The target is the acyl-CoA thioester hydrolase YbgC from Pseudonocardiaceae.

Target sequence: MEPVRMPLRVRYHECDPQGVVFNANYLAYFDMASFEFLAAVLGKSTGLNDHGVDFVVAESNVRYLRALRFEDELVVSVRIAHLGNTSLVLEFEIQRGDETVATGTNRYVFVDEKTLTKKAPPDEIRVKLLEYQALAATPDPA

Starting minibinder sequence: SRRKYLQRMIRKAVKEGRELVKESAENGDSEEEVKKKFKELFEKFKKELEENGAASPEMLEFIKEIFEAFFRMWKNSR

All structures here, and all verdicts on whether a substitution strengthens, weakens or maintains binding, are computed rather than measured.

## Round 1: M73F

With M73F, predicted affinity decreases sharply, so the starting design remains the current lead. Met73, in binder helix 3, rests against the target's Asp123 and Glu124, whereas the Phe73 variant has no reliable bound model. A rigid ring may fit poorly where flexible methionine can adapt to these acidic side chains.

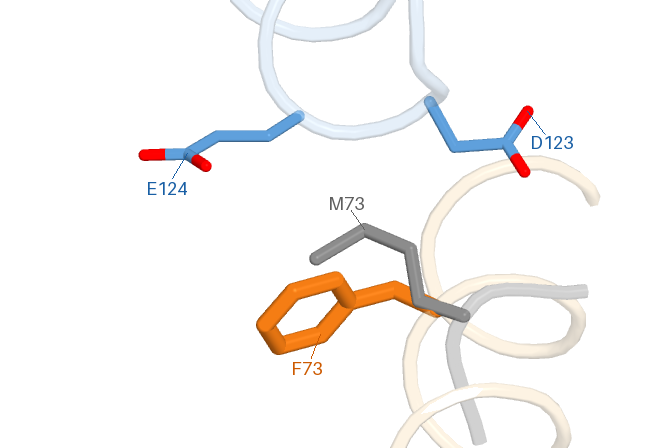
M73F is shown with the old side chain in gray, the new one in orange, and target Asp123 and Glu124 in blue. Throughout, dashed lines are the polar contacts of just the one model drawn; the text goes by what most predictions agree on, which may be fewer bonds.

## Round 2: M59L

M59L scores above the starting design and becomes the current lead. Neither side chain at this helix 3 position makes lasting contact with the target. Elsewhere, binder Gln7 gains packing against target Thr138, while binder Ile10 loses target Glu131. The benefit may be indirect, since these contacts do not clearly explain it.

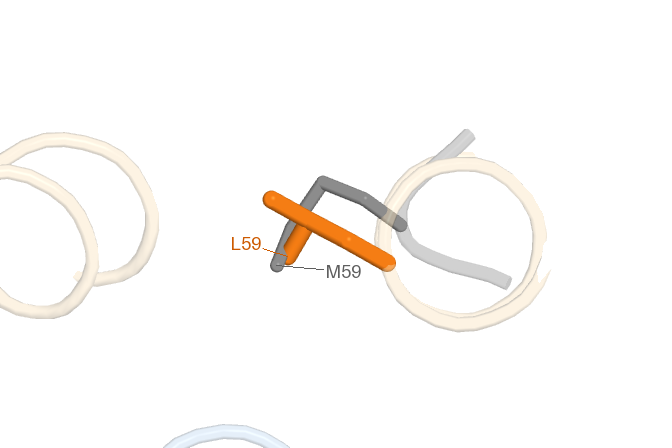
M59L is shown with no target residue near enough to draw.

## Round 3: I10V/F70Y

The predicted effect of I10V/F70Y is strongly negative, and the pair is dropped. In the current lead, Ile10 of helix 1 meets target Ala134 and Leu135, and Phe70 of helix 3 covers target Val127. The variant cannot be placed with confidence. Shortening one side chain or adding a hydroxyl to the other could disturb this nonpolar packing.

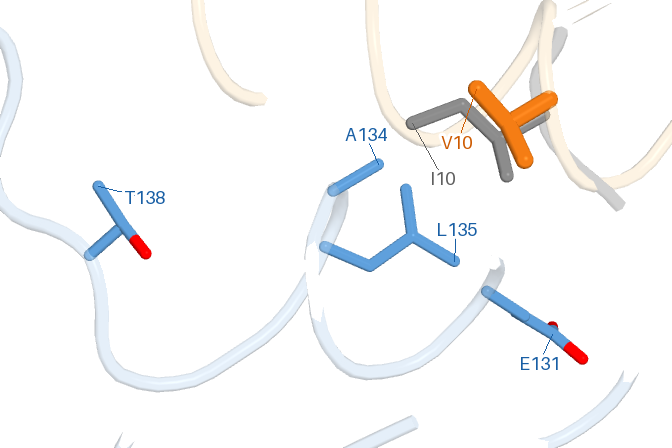
I10V appears beside target Glu131, Ala134, Leu135 and Thr138.

## Round 4: I10V/R18K

I10V/R18K ranks far worse than the current lead and is discarded. Binder Val10 still reaches target Ala134 and Leu135, but Lys18, also in helix 1, loses Arg18's salt bridge to target Glu124. Binder Arg3 also loses its bridge to target Asp140, and binder Leu6 and Gln7 leave target Thr138. Either substitution could be responsible.

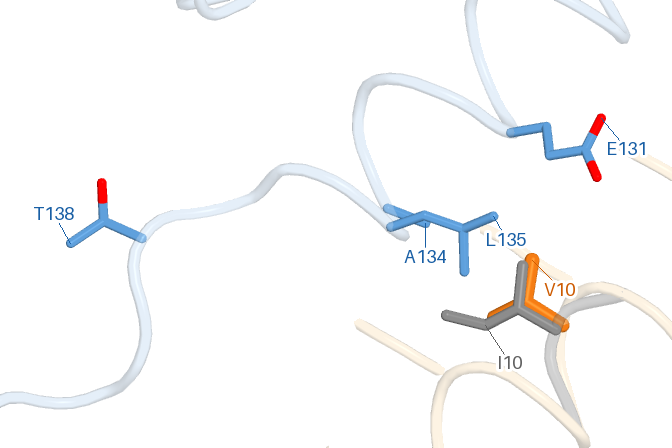
Target Glu131, Ala134, Leu135 and Thr138 are drawn around I10V.

## Round 5: R3K/R18K/A69F

R3K/R18K/A69F scores far below the current lead, which stands. Beforehand, binder Arg3 forms salt bridges with target Glu2 and Asp140 and lies against Pro139. Binder Arg18 pairs with target Glu124, and Ala69 in helix 3 touches target Asp123. The variant's placement is uncertain. Lysine may not reproduce arginine's reach, or phenylalanine may crowd Asp123.

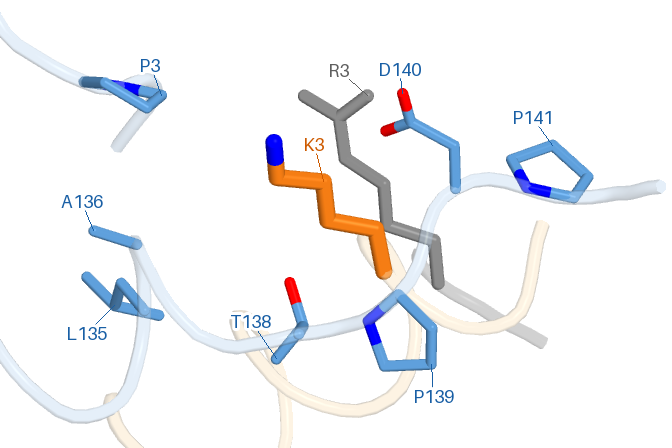
R3K, overlaid on the earlier design's pose, is shown with target Pro3, Leu135, Ala136 and Thr138 through Pro141.

## Round 6: R72N/N76Y

Predicted affinity decreases with R72N/N76Y, and neither helix 3 substitution is kept. Binder Arg72 forms a salt bridge with target Asp123, despite lying near the target's positive Arg126, whereas Asn72 only grazes Asp123. Binder Tyr76 loses Asn76's marginal contact with that aspartate, and binder Ala69 loses its packing there too. A looser hold on Asp123 plausibly explains the decline.

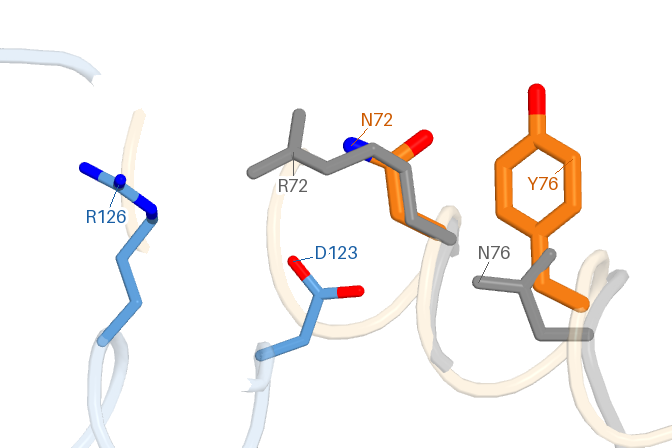
R72N/N76Y is shown with target Asp123 and Arg126.

## Round 7: R3H/F62L

R3H/F62L ranks better and takes over as the current lead. In place of Arg3's salt bridges, binder His3 hydrogen-bonds to target Glu2, Thr138 and the Pro139 backbone, and nestles against Thr138, Pro139 and Pro141. In helix 3, Leu62 keeps Phe62's contacts with target Gln133 and Ala134. Binder Gln7 loses its packing against Thr138. A compact polar ring may suit this proline-rich loop, although its contribution is not isolated.

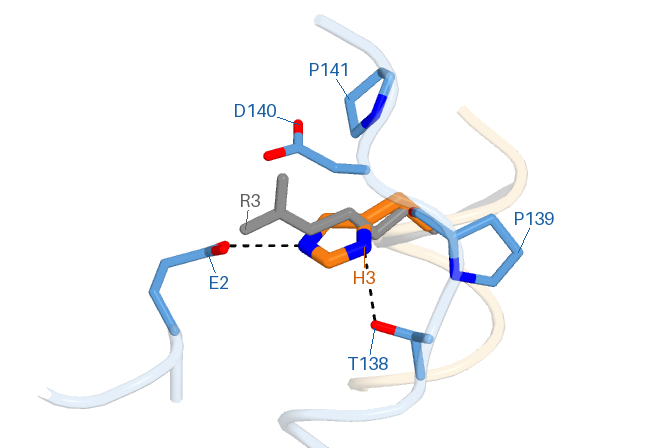
R3H appears with target Glu2 and Thr138 through Pro141.

## Round 8: I10Y

I10Y has a large negative predicted effect and is rejected. Binder Ile10 sits against target Ala134 and Leu135, and with tyrosine no dependable complex emerges. The long, hydroxyl-tipped ring probably needs more room than this site offers.

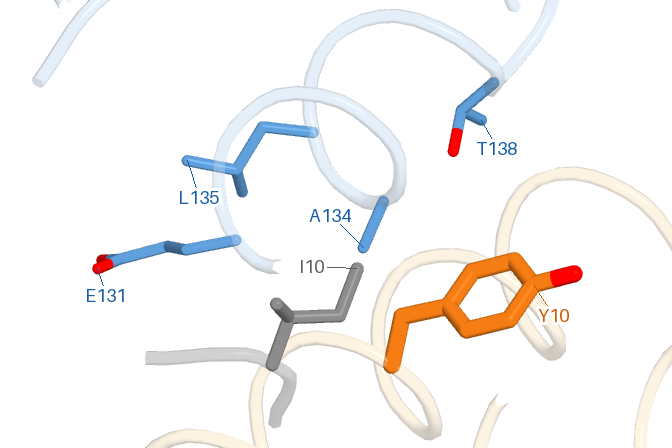
I10Y is drawn with target Glu131, Ala134, Leu135 and Thr138.

## Round 9: L6Q/V14H

With L6Q/V14H, the design ranks far worse, leaving the current lead unchanged. In binder helix 1, Leu6 contacts target Thr138 and Pro139, and Val14 contacts target Glu131. The variant has no well-defined binding mode. Both substitutions put polar groups where nonpolar side chains pack, and either may be costly.

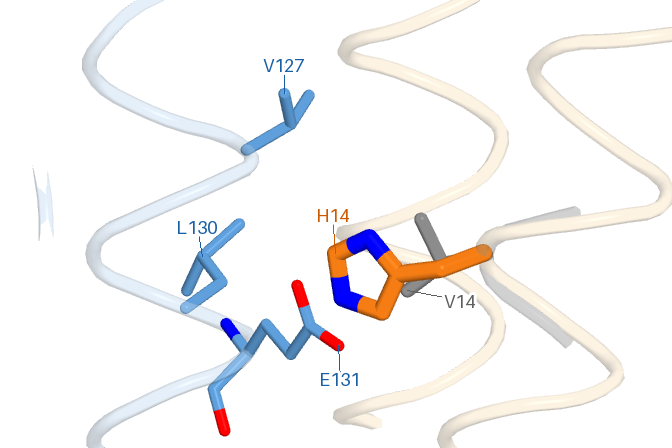
V14H is shown near target Val127, Leu130 and Glu131.

## Round 10: R11Y/E58K/I66V

Predicted affinity decreases greatly with R11Y/E58K/I66V, so the set is dropped. In helix 1, Tyr11 loses Arg11's packing against target Leu135. In helix 3, replacing the unengaged Glu58 with lysine puts positive charge near target Arg79, while Val66 retains Ile66's contact with target Leu130. Binder His3 also loses its hydrogen bond to target Glu2. Lost contacts and repulsion may both contribute.

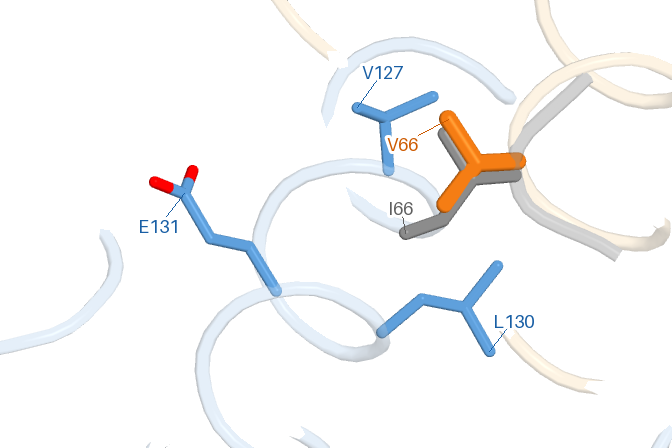
I66V appears beside target Val127, Leu130 and Glu131.

## Round 11: R18A/L62G

R18A/L62G scores about level with the current lead and is not adopted. Binder Arg18 by now only brushes target Val127, so alanine has little to lose. Binder Gly62 gives up Leu62's packing against target Gln133 and Ala134, but binder Gln7 gains hydrogen bonds to target Thr138 and the Leu135 backbone, which may compensate.

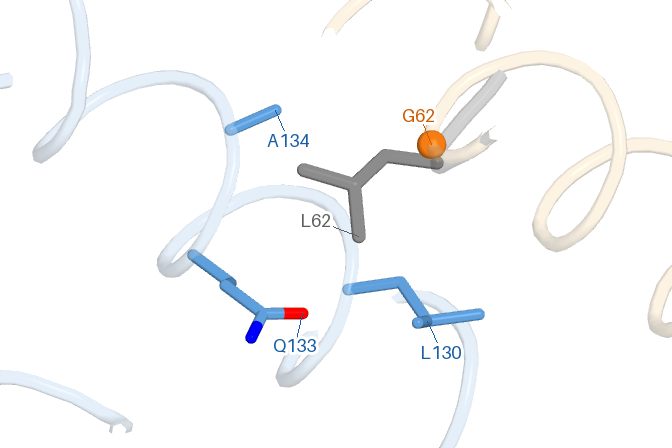
L62G is drawn with target Leu130, Gln133 and Ala134.

## Round 12: R2K/I66M/F70M

Predicted affinity increases with R2K/I66M/F70M, making it the current lead. Binder Met66 keeps Ile66's contact with target Leu130 and extends to Glu131, while Met70 replaces Phe70 against target Val127. Binder position 2 has no stable contact before or after. Binder Gln7 gains a hydrogen bond to the target's Leu135 backbone as binder His3 loses its bond to Glu2. Flexible methionines may follow the target helix more closely, but no single substitution can be credited.

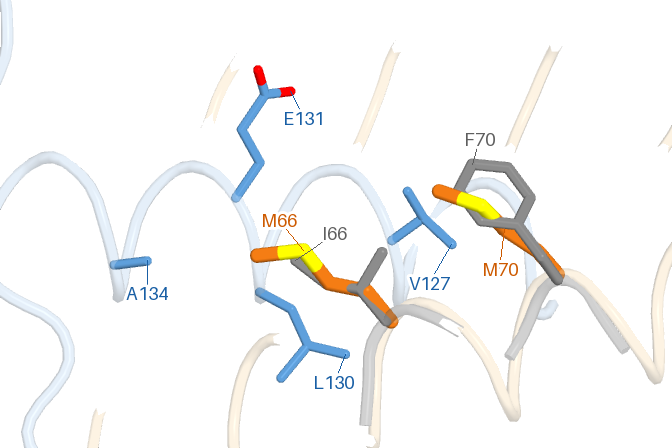
I66M/F70M is shown with target Val127, Leu130, Glu131 and Ala134.

## Round 13: E65D

The predicted effect of E65D is roughly neutral, and the current lead keeps Glu65. Either acid at this helix 3 position leans on target Leu130, suggesting that the extra methylene matters little.

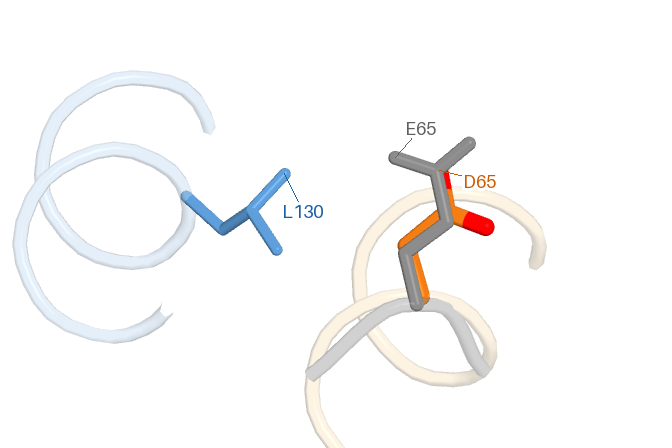
E65D appears next to target Leu130.

## Round 14: R11E/L62A/E65D

R11E/L62A/E65D scores far below the current lead and is set aside. Binder Arg11 bridges to target Glu2 and lies along Leu135, whereas Glu11 merely skims target Glu131. Binder Ala62 keeps target Ala134 but loses Gln133, and Asp65 stays on target Leu130. Binder His3 loses packing against target Pro139, and binder Gln7 trades its Leu135 backbone bond for one to Glu2. Since E65D and glycine at position 62 are tolerated in earlier rounds, the charge reversal is the likeliest cause.

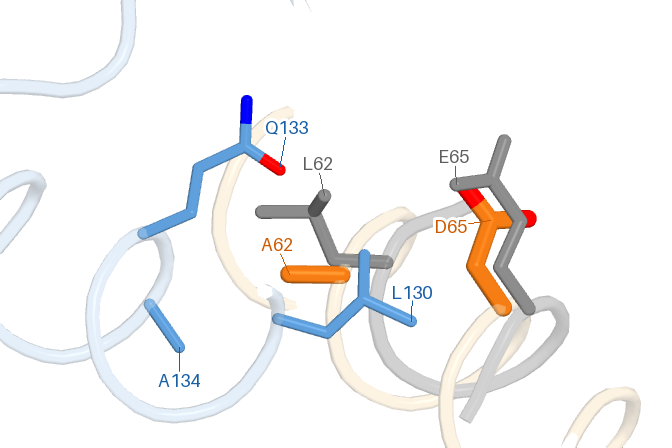
L62A/E65D is shown with target Leu130, Gln133 and Ala134.

## Round 15: I10M/E65Q

I10M/E65Q ranks much worse and is not carried forward. Binder Met10 still meets target Ala134 and Leu135, and Gln65 still meets target Leu130. However, binder His3 and Gln7 lose their respective hydrogen bonds to target Thr138 and the Leu135 backbone, and binder Met66 leaves target Glu131. Reshaping position 10 may displace its neighbours, though E65Q could also contribute.

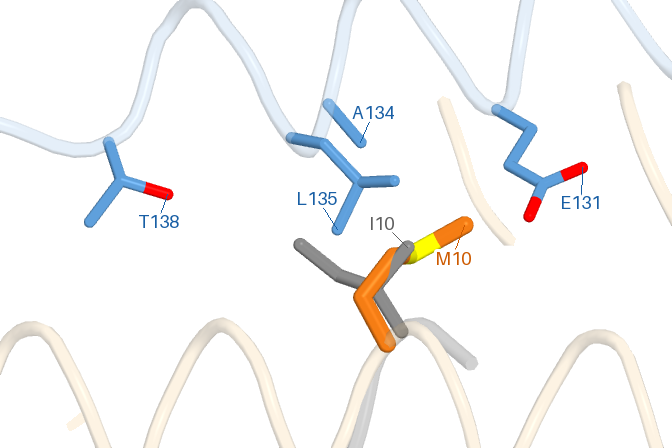
I10M is drawn among target Glu131, Ala134, Leu135 and Thr138.

## Round 16: I10Y

When I10Y is made on the current lead, predicted affinity decreases steeply, and isoleucine stays. Binder Ile10 fits against target Ala134 and Leu135, while the tyrosine variant again lacks a trustworthy bound structure. The same result in two backgrounds suggests that space here is limited.

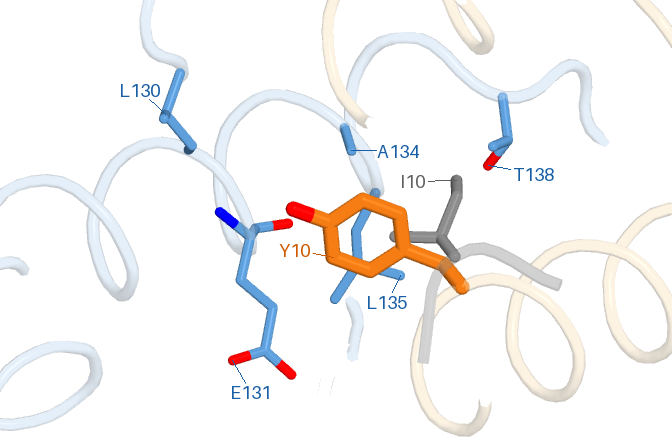
I10Y appears with target Leu130, Glu131, Ala134, Leu135 and Thr138.

## Final design

The best design comes from round 12 and carries R2K/R3H/M59L/F62L/I66M/F70M. It ranks far better than the start, and its interface is predicted with confidence.

Final sequence: SKHKYLQRMIRKAVKEGRELVKESAENGDSEEEVKKKFKELFEKFKKELEENGAASPELLELIKEMFEAMFRMWKNSR

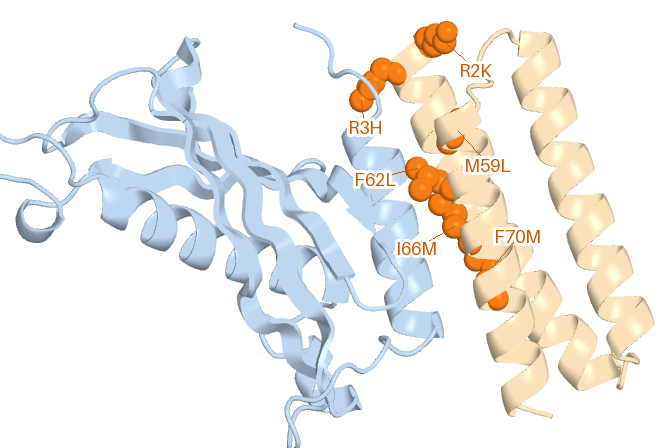
The whole final complex shows the target in pale blue, the binder in pale orange, and side chains that differ from the start as orange spheres.

## What the target wants

The predictions favor mostly nonpolar, nonaromatic packing along the target helix from Val127 to Leu135, supplied by binder Ile10, Val14, Met66 and Met70. Position 10 looks especially selective: tyrosine fares badly alone, as do valine and methionine alongside other substitutions.

Around this core, the models favor hydrogen bonds from binder His3 and Gln7 to the target's Leu135 to Pro139 stretch, with nonpolar Leu6 alongside. They also favor binder arginines at 11 and 72, facing target Glu2 and Asp123, and small Ala69 and flexible Met73 near Asp123. Binder Leu59 improves predicted binding without steady target contact, while positions 62 and 65 appear more forgiving.

The predictions argue against aromatic rings at binder positions 10 and 73. More tentatively, because the evidence comes from combined substitutions, they also discourage polar residues at 6 and 14 and the removal of Arg11 or Arg72.